# Mutating a nanobody against a Flavobacteriaceae BON domain protein

The target was a BON domain-containing protein from Flavobacteriaceae.

Target sequence: MKQPLIETQDIQQKIKKAFERSAFIDAENIAVAINDHKVILSGKVHSLSEKNQAERVTFNAPGVYVVKNELEVEY

Starting nanobody, numbered sequentially along the chain: EVQLVESGGGLVEAGGSLRLSCVASGLVSGIHVMAWFRQVPGQEREFVSHIIWKRGSTYYADSVKGRFTISRDNAKNAMYLQMNELKPDDTAVYYCAATSSNVWSENEGDPNIFWGQGTQVTVSS

The two are predicted to dock like this:
């Protein structure tokens, strides 16, 4: 049975809103790619705290099972 | 609302190099990420590389890291893929993609992703 597109878009919307609500995360240099229930975070952040927060926000979205955090910290 | 045109594909011997280009037109001011994907007939589309458009941050699939380099020219709305040390396994149709969202799904059917028509790369042994 095919996974419905609606479930994927629901994950997308929840992550998007969570990033918009977090004043600590500069989302303009972050890319979030969703493949089924796996999410890849890439781009550059300004601190390890920002890297960890982006991962936490992503894991909190319903339907996310795996997060591959490829964010790089850049001073 | 964004049109993408790829070029630069062709036939090359193993170990050789090719450089792909993708030019974006239309409502380009909202592009957040541009990416390369590739597809072999009968297989699912495979992520190759992307670049965060305004900031220039890059990301590569493990299978191409160290051999491929993505770059961009924001003034020309152009993205490039320099492919070095090509292997027969790199044979595929290469697609340019663009999204206006920093959050997207790589699964087929995401309306936030705009696709080019593709350019064939064939690597002979």

All structures and binding outcomes here came from computational prediction, not measurement.

1. The first mutant combined Ile52 to His, Val103 to Tyr, Trp104 to Met and Gly109 to Trp. Its predicted effect on binding was strongly unfavorable. No reliable pose emerged, and the starting design remained the current lead. In that design, Ile52 in CDR2 lay against target Asn29, Ile30 and Ala31. In CDR3, Val103 nestled among target Gln12, Ile15, Lys16 and Val32, while Trp104 formed backbone hydrogen bonds with target Val32 and Ile34. Tyrosine may have been too large for the valine's site, but four simultaneous mutations left the cause open.

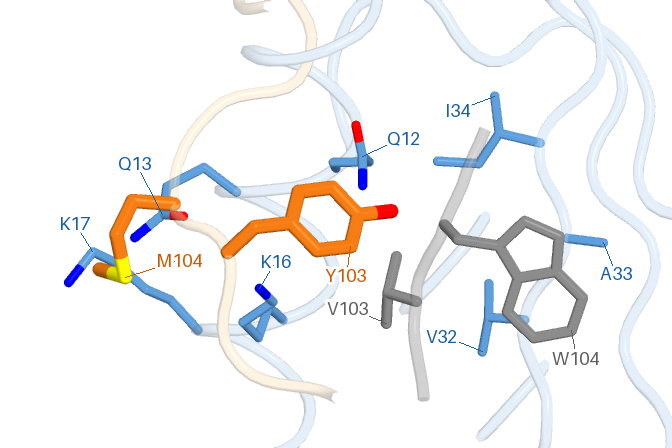
Val103 to Tyr and Trp104 to Met, laid onto the earlier pose near target Gln12, Lys16 and Val32 to Ile34, with old side chains gray, new ones orange and target residues blue. Here and below, any dashes link polar atoms that lie close in one sampled model; the text counts only contacts that most of the models share.

2. Tyr59 to Glu, in CDR2, weakened predicted binding. The tyrosine had rested on target Ile40, Ser42 and Glu70. Glutamate kept only the Ser42 contact and brought a negative charge close to target Glu70 and Glu72. Lost packing and charge repulsion probably both contributed, and the tyrosine stayed.

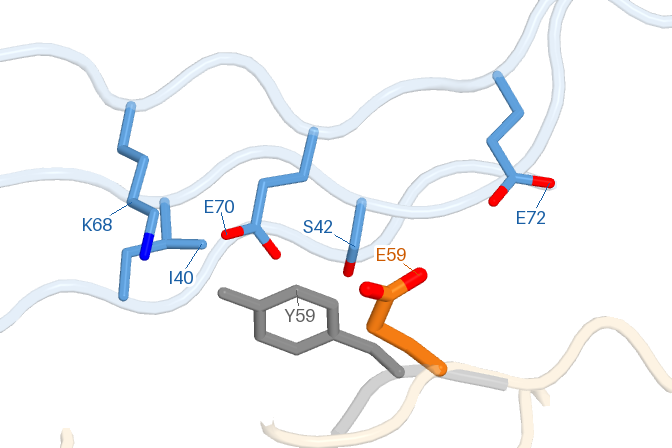
Tyr59 to Glu beside target Ile40, Ser42, Lys68, Glu70 and Glu72.

3. With Asn102 to Ser, Val103 to Ile, Ser105 to Thr and Gly109 to Ser, all in CDR3, modelled binding dropped sharply. The mutant could not be placed with confidence and was discarded. Asn102 and Ser105 had hydrogen-bonded to the backbone of target Val32 and Ile34, respectively. Each mutation was chemically modest, so this stretch may have had little room for adjustment, though no single culprit could be identified.

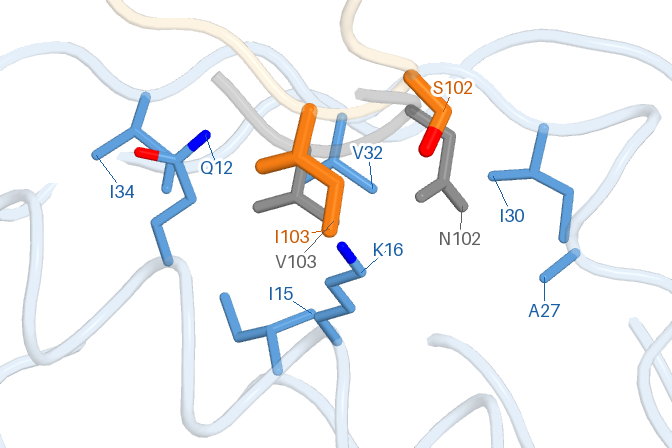
Val103 to Ile and Asn102 to Ser near target Gln12, Ile15, Lys16 and Val32.

4. A mutant carrying Asn102 to Phe, Asn107 to Ser and Gly109 to Phe was expected to bind more tightly than the current lead. Asn102 had offered only a backbone hydrogen bond to target Val32. Phenylalanine kept it and also packed against target Lys16, Phe19, Glu20, Ala27, Ile30 and Val32, a largely nonpolar patch between helix and strand. Position 107 lost its hydrogen bond to the backbone of target Asp36, and Phe109 made no lasting contact. Burying the ring at 102 was the likeliest source of the gain, although it was not tested alone. This mutant became the current lead.

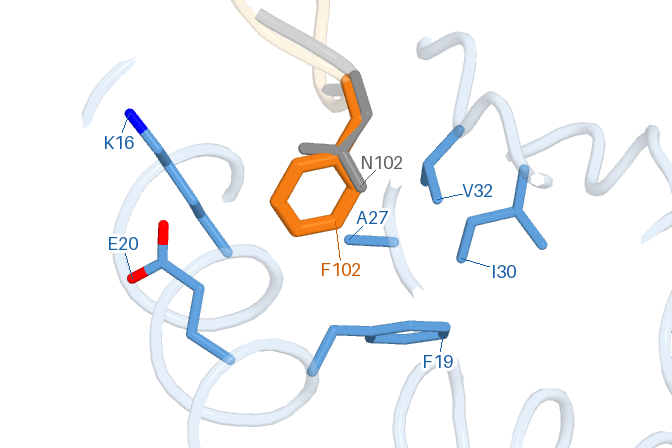
Asn102 to Phe among target Lys16, Phe19, Glu20, Ala27, Ile30 and Val32.

5. Phe102 to His had an unfavorable predicted effect on binding. Histidine preserved the backbone bond to target Val32 but packed only on Ala27, and the binder's Arg55 lost its salt bridge to target Glu28. This single mutation suggested that the patch favored a hydrophobic ring over a smaller, polar one. Phe102 was retained.

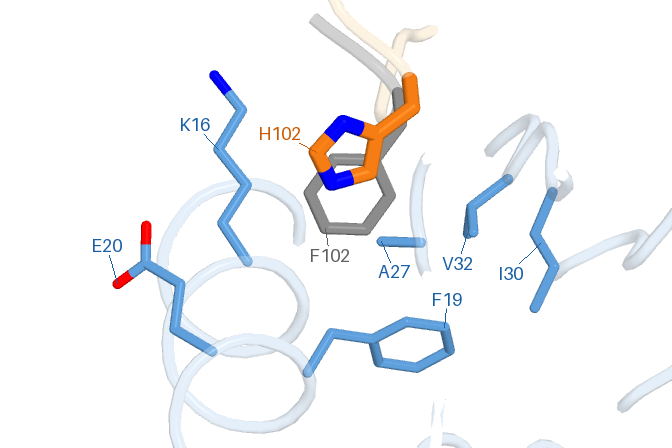
Phe102 to His among target Lys16, Phe19, Glu20, Ala27, Ile30 and Val32.

6. Together, Ser57 to Val, Tyr59 to Ser, Glu106 to Asp and Pro111 to Ala weakened computed binding. Val57 gained packing on target Gly43 and Lys44, but Ser59 traded the tyrosine's packing and its hydrogen bond to target Lys68 for a bond to Glu70. Asp106 bonded to target Asn35 while losing the backbone pairing with Ile34, and Ala111 gave up a marginal contact. The losses at 59 and 106 plausibly outweighed the gains, and the current lead stood.

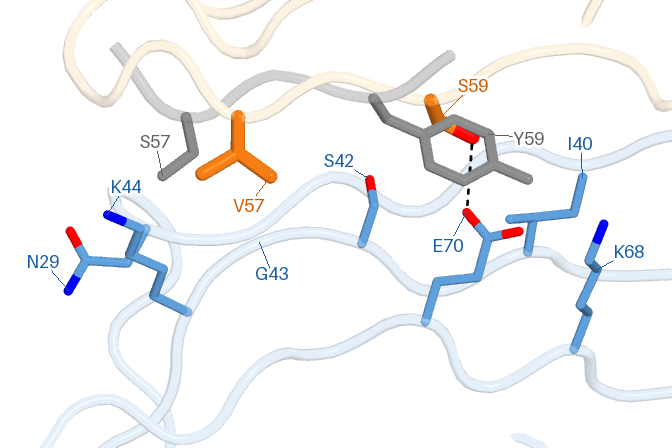
Tyr59 to Ser and Ser57 to Val near target Ile40, Ser42, Gly43, Lys44, Lys68 and Glu70.

7. On combining His50 to Glu, Arg55 to Ile, Tyr59 to Ser and Phe102 to Asp, predicted binding fell steeply. No dependable pose was found, and the mutant was dropped. His50 had hydrogen-bonded to target Ser42, and Arg55 had formed salt bridges with target Asp26 and Glu28. Aspartate at 102 would have put a charge into the nonpolar patch beside target Glu20, which was probably costly, but the other mutations also removed interacting side chains.

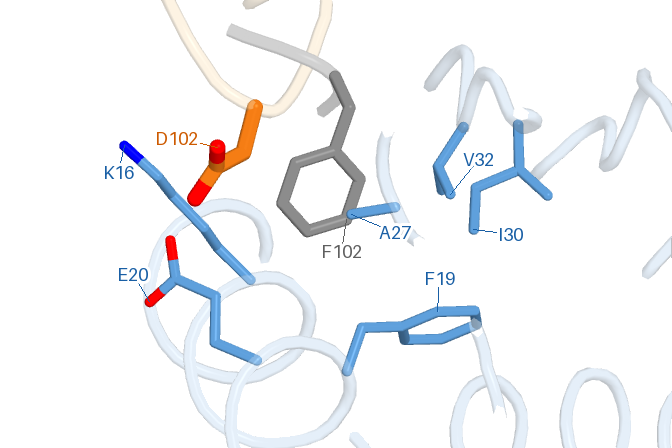
Phe102 to Asp, laid onto the earlier pose near target Phe19, Glu20, Ile30 and Val32.

8. The mutant with Phe102 to Asn, Glu106 to Gln and Asp110 to Ser was expected to bind far more weakly than the current lead, and was set aside. Asn102 kept only the backbone bond to target Val32, and Ser110 lost the aspartate's hydrogen bond to target Gln12. Gln106 added contacts with target Ile34 and Asn35, apparently too little to compensate. The result again fitted a need for nonpolar bulk at 102.

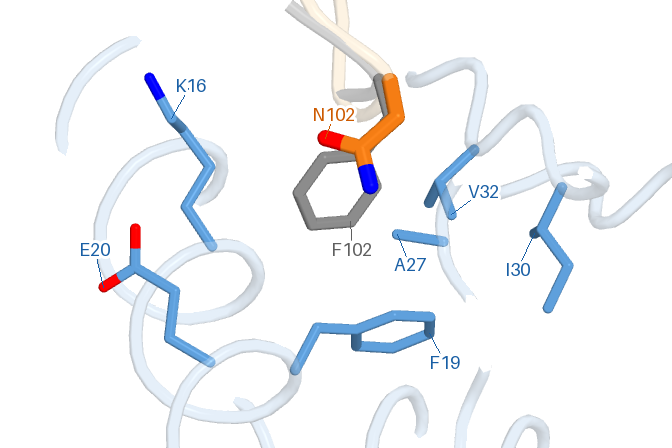
Phe102 to Asn among target Lys16, Phe19, Glu20, Ala27, Ile30 and Val32.

9. For Arg55 to Gly, in CDR2, the predicted effect on binding was favorable. The salt bridges to target Asp26 and Glu28 disappeared, but glycine hydrogen-bonded to target Asn29 through its backbone. The binder's Ile52 now packed on that asparagine and Lys54 on target Glu28, while Glu44 formed a salt bridge with target Lys2. Tyr59 and Phe102 each lost a little packing. Exposed salt bridges often contribute little because water competes for the charges, and glycine may have let the loop settle closer. Gly55 was carried forward.

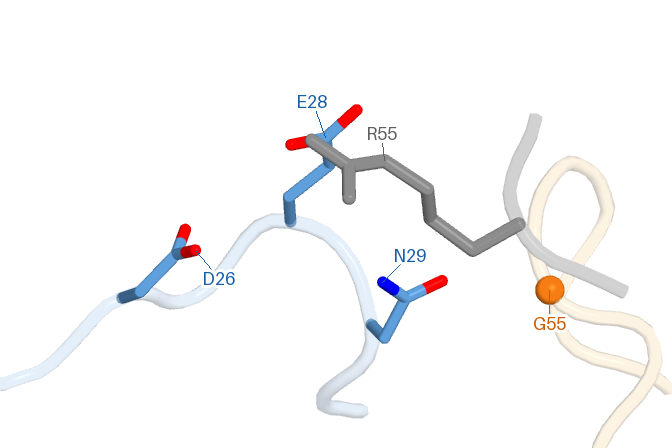
Arg55 to Gly beside target Asp26, Glu28 and Asn29.

10. His32 to Asn, Ile52 to Thr, Tyr59 to Phe and Phe109 to Tyr together greatly weakened modelled binding. His32, in CDR1, had packed on target Glu28 and hydrogen-bonded to the Ile30 backbone, whereas asparagine only grazed that region. Thr52 lost the isoleucine's packing, and Gly55 lost its bond to target Asn29. Phe59 still packed but lacked the hydroxyl to bond with target Lys68, and Tyr109 kept the contact with target Leu5. The damage seemed spread across CDR1 and CDR2, and none of these mutations was kept.

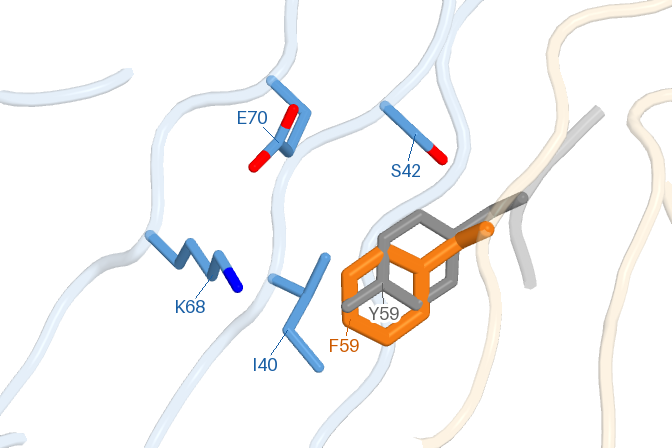
Tyr59 to Phe beside target Ile40, Ser42, Lys68 and Glu70.

11. With Gly55 to Gln, Val103 to Tyr, Phe109 to Asn and Pro111 to Asn, computed binding dropped sharply. No convincing pose emerged, so the current lead was unchanged. Phe109 and Pro111 had rested on target Leu5 and Gln9, and Gly55 had bonded to target Asn29. As in the first mutant, tyrosine may have crowded the valine's site, but the accompanying mutations prevented a firm conclusion.

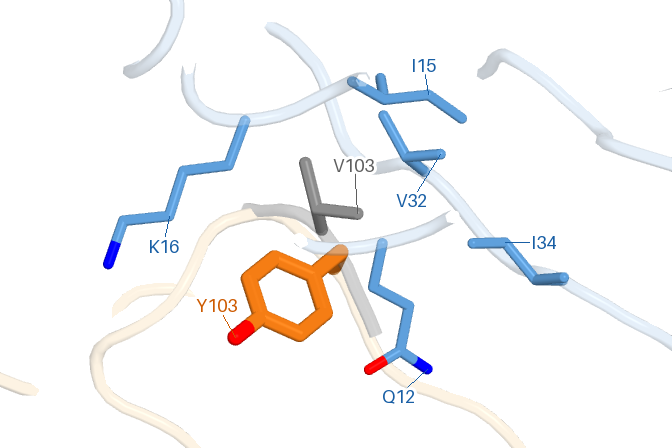
Val103 to Tyr near target Gln12, Ile15, Lys16, Val32 and Ile34.

12. The Ile52 to Ser mutant was expected to bind more weakly than the current lead. Isoleucine had covered target Asn29, Ile30 and Ala31, while serine made no persistent contact. The binder's Lys65 also came near the like-charged target Lys68. Position 52 appeared to need enough nonpolar bulk to reach the strand, and Ile52 stayed.

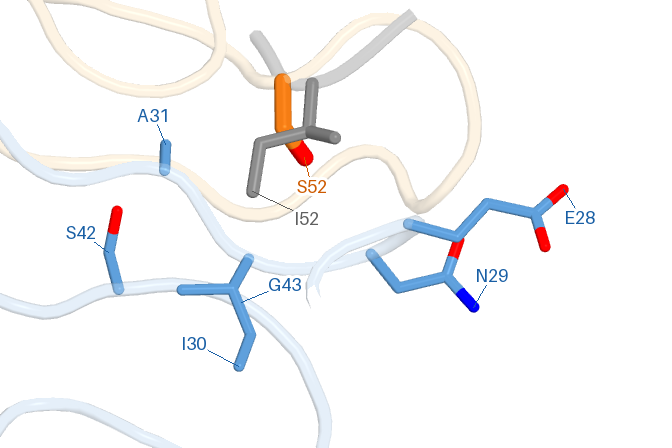
Ile52 to Ser near target Asn29, Ile30 and Ala31.

13. Asn112 to Val, in CDR3, had essentially no predicted effect on binding. Both side chains merely brushed target Gln12, so their different polarity probably mattered little. Although Tyr59 regained its packing on target Ser42, the mutation was not adopted.

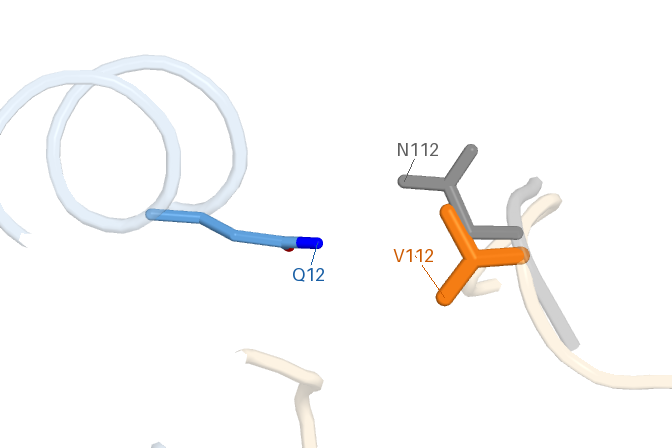
Asn112 to Val near target Gln12.

14. Gly30 to Ser, Trp104 to Phe, Glu106 to Ile and Glu108 to His together strengthened predicted binding. Phe104 and Ile106 preserved their backbone hydrogen bonds to the target strand and extended their packing from Ala33 to Ala31 and Asn35, respectively. Nonpolar side chains plausibly suited the flat surface left by those alanines. His108 packed on target Thr8 and hydrogen-bonded to Asp36, where glutamate had made no stable contact. Ser30, in CDR1, did not engage the target. The credit could not be divided, and all four mutations entered the current lead.

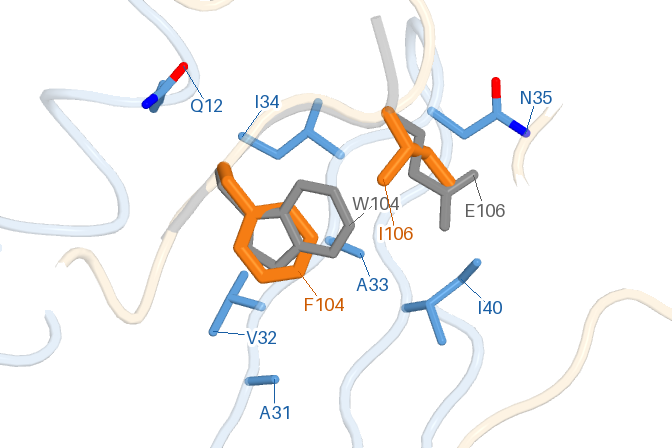
Trp104 to Phe and Glu106 to Ile along target Ala31 to Asn35.

15. With Ser101 to Trp, in CDR3, modelled binding held about steady. Serine had scarcely reached target Lys16, whereas tryptophan lay against Gln12, Gln13 and Lys16. Covering these polar helix residues may have offered little hydrophobic benefit despite the added contact. Ser101 was retained.

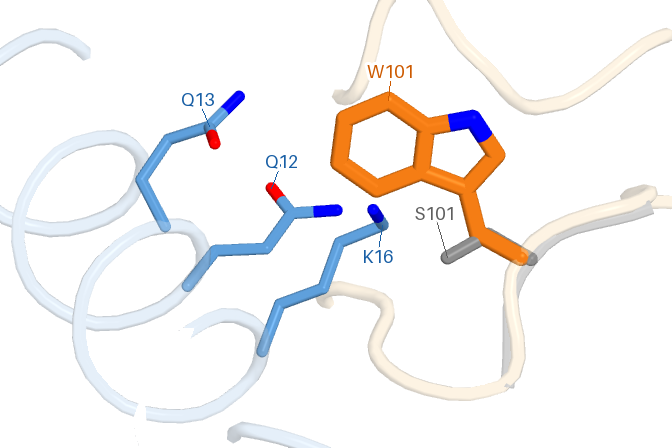
Ser101 to Trp beside target Gln12, Gln13 and Lys16.

16. A mutant with Tyr59 to Met, Val103 to Ile and Phe104 to Lys was expected to bind much more weakly. It had no trustworthy pose and was discarded. Methionine could not reproduce the tyrosine's hydrogen bond to target Lys68, and lysine would have placed a charge over target Ala31 and Ala33. Isoleucine added bulk at the enclosed position 103. Any of these might have been responsible.

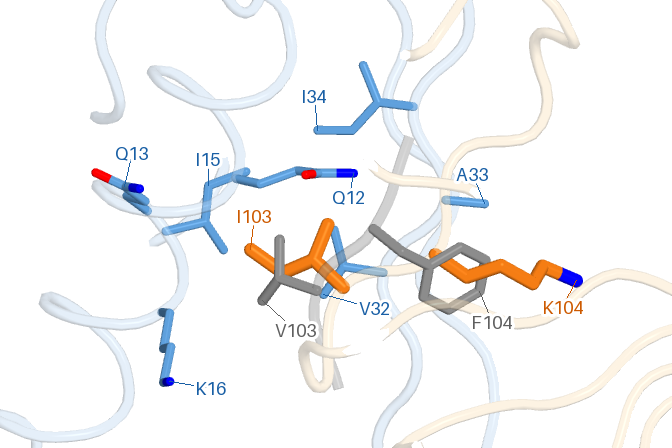
Val103 to Ile and Phe104 to Lys near target Gln12, Ile15, Lys16 and Val32 to Ile34.

17. For Lys54 to Tyr, Val103 to Met and Ser107 to Phe, the predicted effect on binding was strongly unfavorable. The complex could not be modelled with confidence, and the current lead stood. Lys54 had formed a salt bridge with target Glu28, and Ser107 had packed on target Asn35 and bonded to the Asp36 backbone. Every mutant that enlarged Val103 had lost its pose, suggesting a tight site, although that residue was never changed alone.

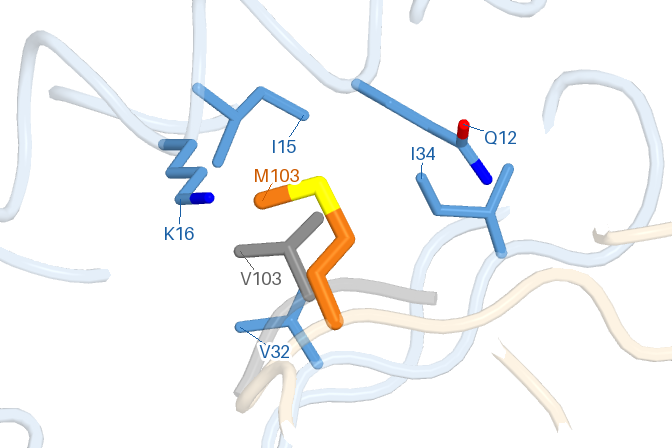
Val103 to Met near target Gln12, Ile15, Lys16, Val32 and Ile34.

The best design overall was mutant 14, which also carried the mutations from mutants 4 and 9. It had a confidently modelled interface and was predicted to bind far better than the starting nanobody.

Final sequence: EVQLVESGGGLVEAGGSLRLSCVASGLVSSIHVMAWFRQVPGQEREFVSHIIWKGGSTYYADSVKGRFTISRDNAKNAMYLQMNELKPDDTAVYYCAATSSFVFSISHFDPNIFWGQGTQVTVSS

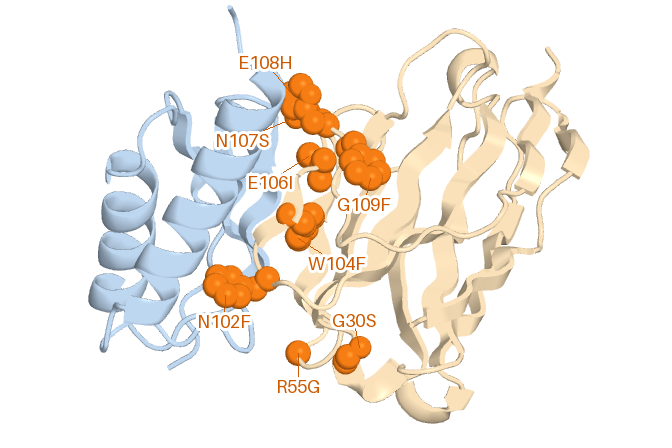
The final complex, with the target pale blue, the binder pale orange and side chains that differ from the start shown as orange spheres.

For this target, the predictions favored a CDR3 that paired its backbone with target Val32 and Ile34 through positions 102, 104 and 106. They favored phenylalanine at 102, against the patch around target Phe19, and the compact valine at 103, beside target Ile15. Nonpolar residues at 104 and 106 and a histidine at 108 reaching target Asp36 were supported as a group. In CDR2, the preferred residues were isoleucine at 52, glycine at 55 and tyrosine at 59, with His32 of CDR1 bonding to the target backbone nearby.

The predictions argued against polar residues at 102, small polar ones at 52, a negative charge at 59 near target Glu70 and Glu72, and, less certainly, anything larger than valine at 103. Nonpolar replacements at the polar margins, at 101 and 112, brought no predicted gain.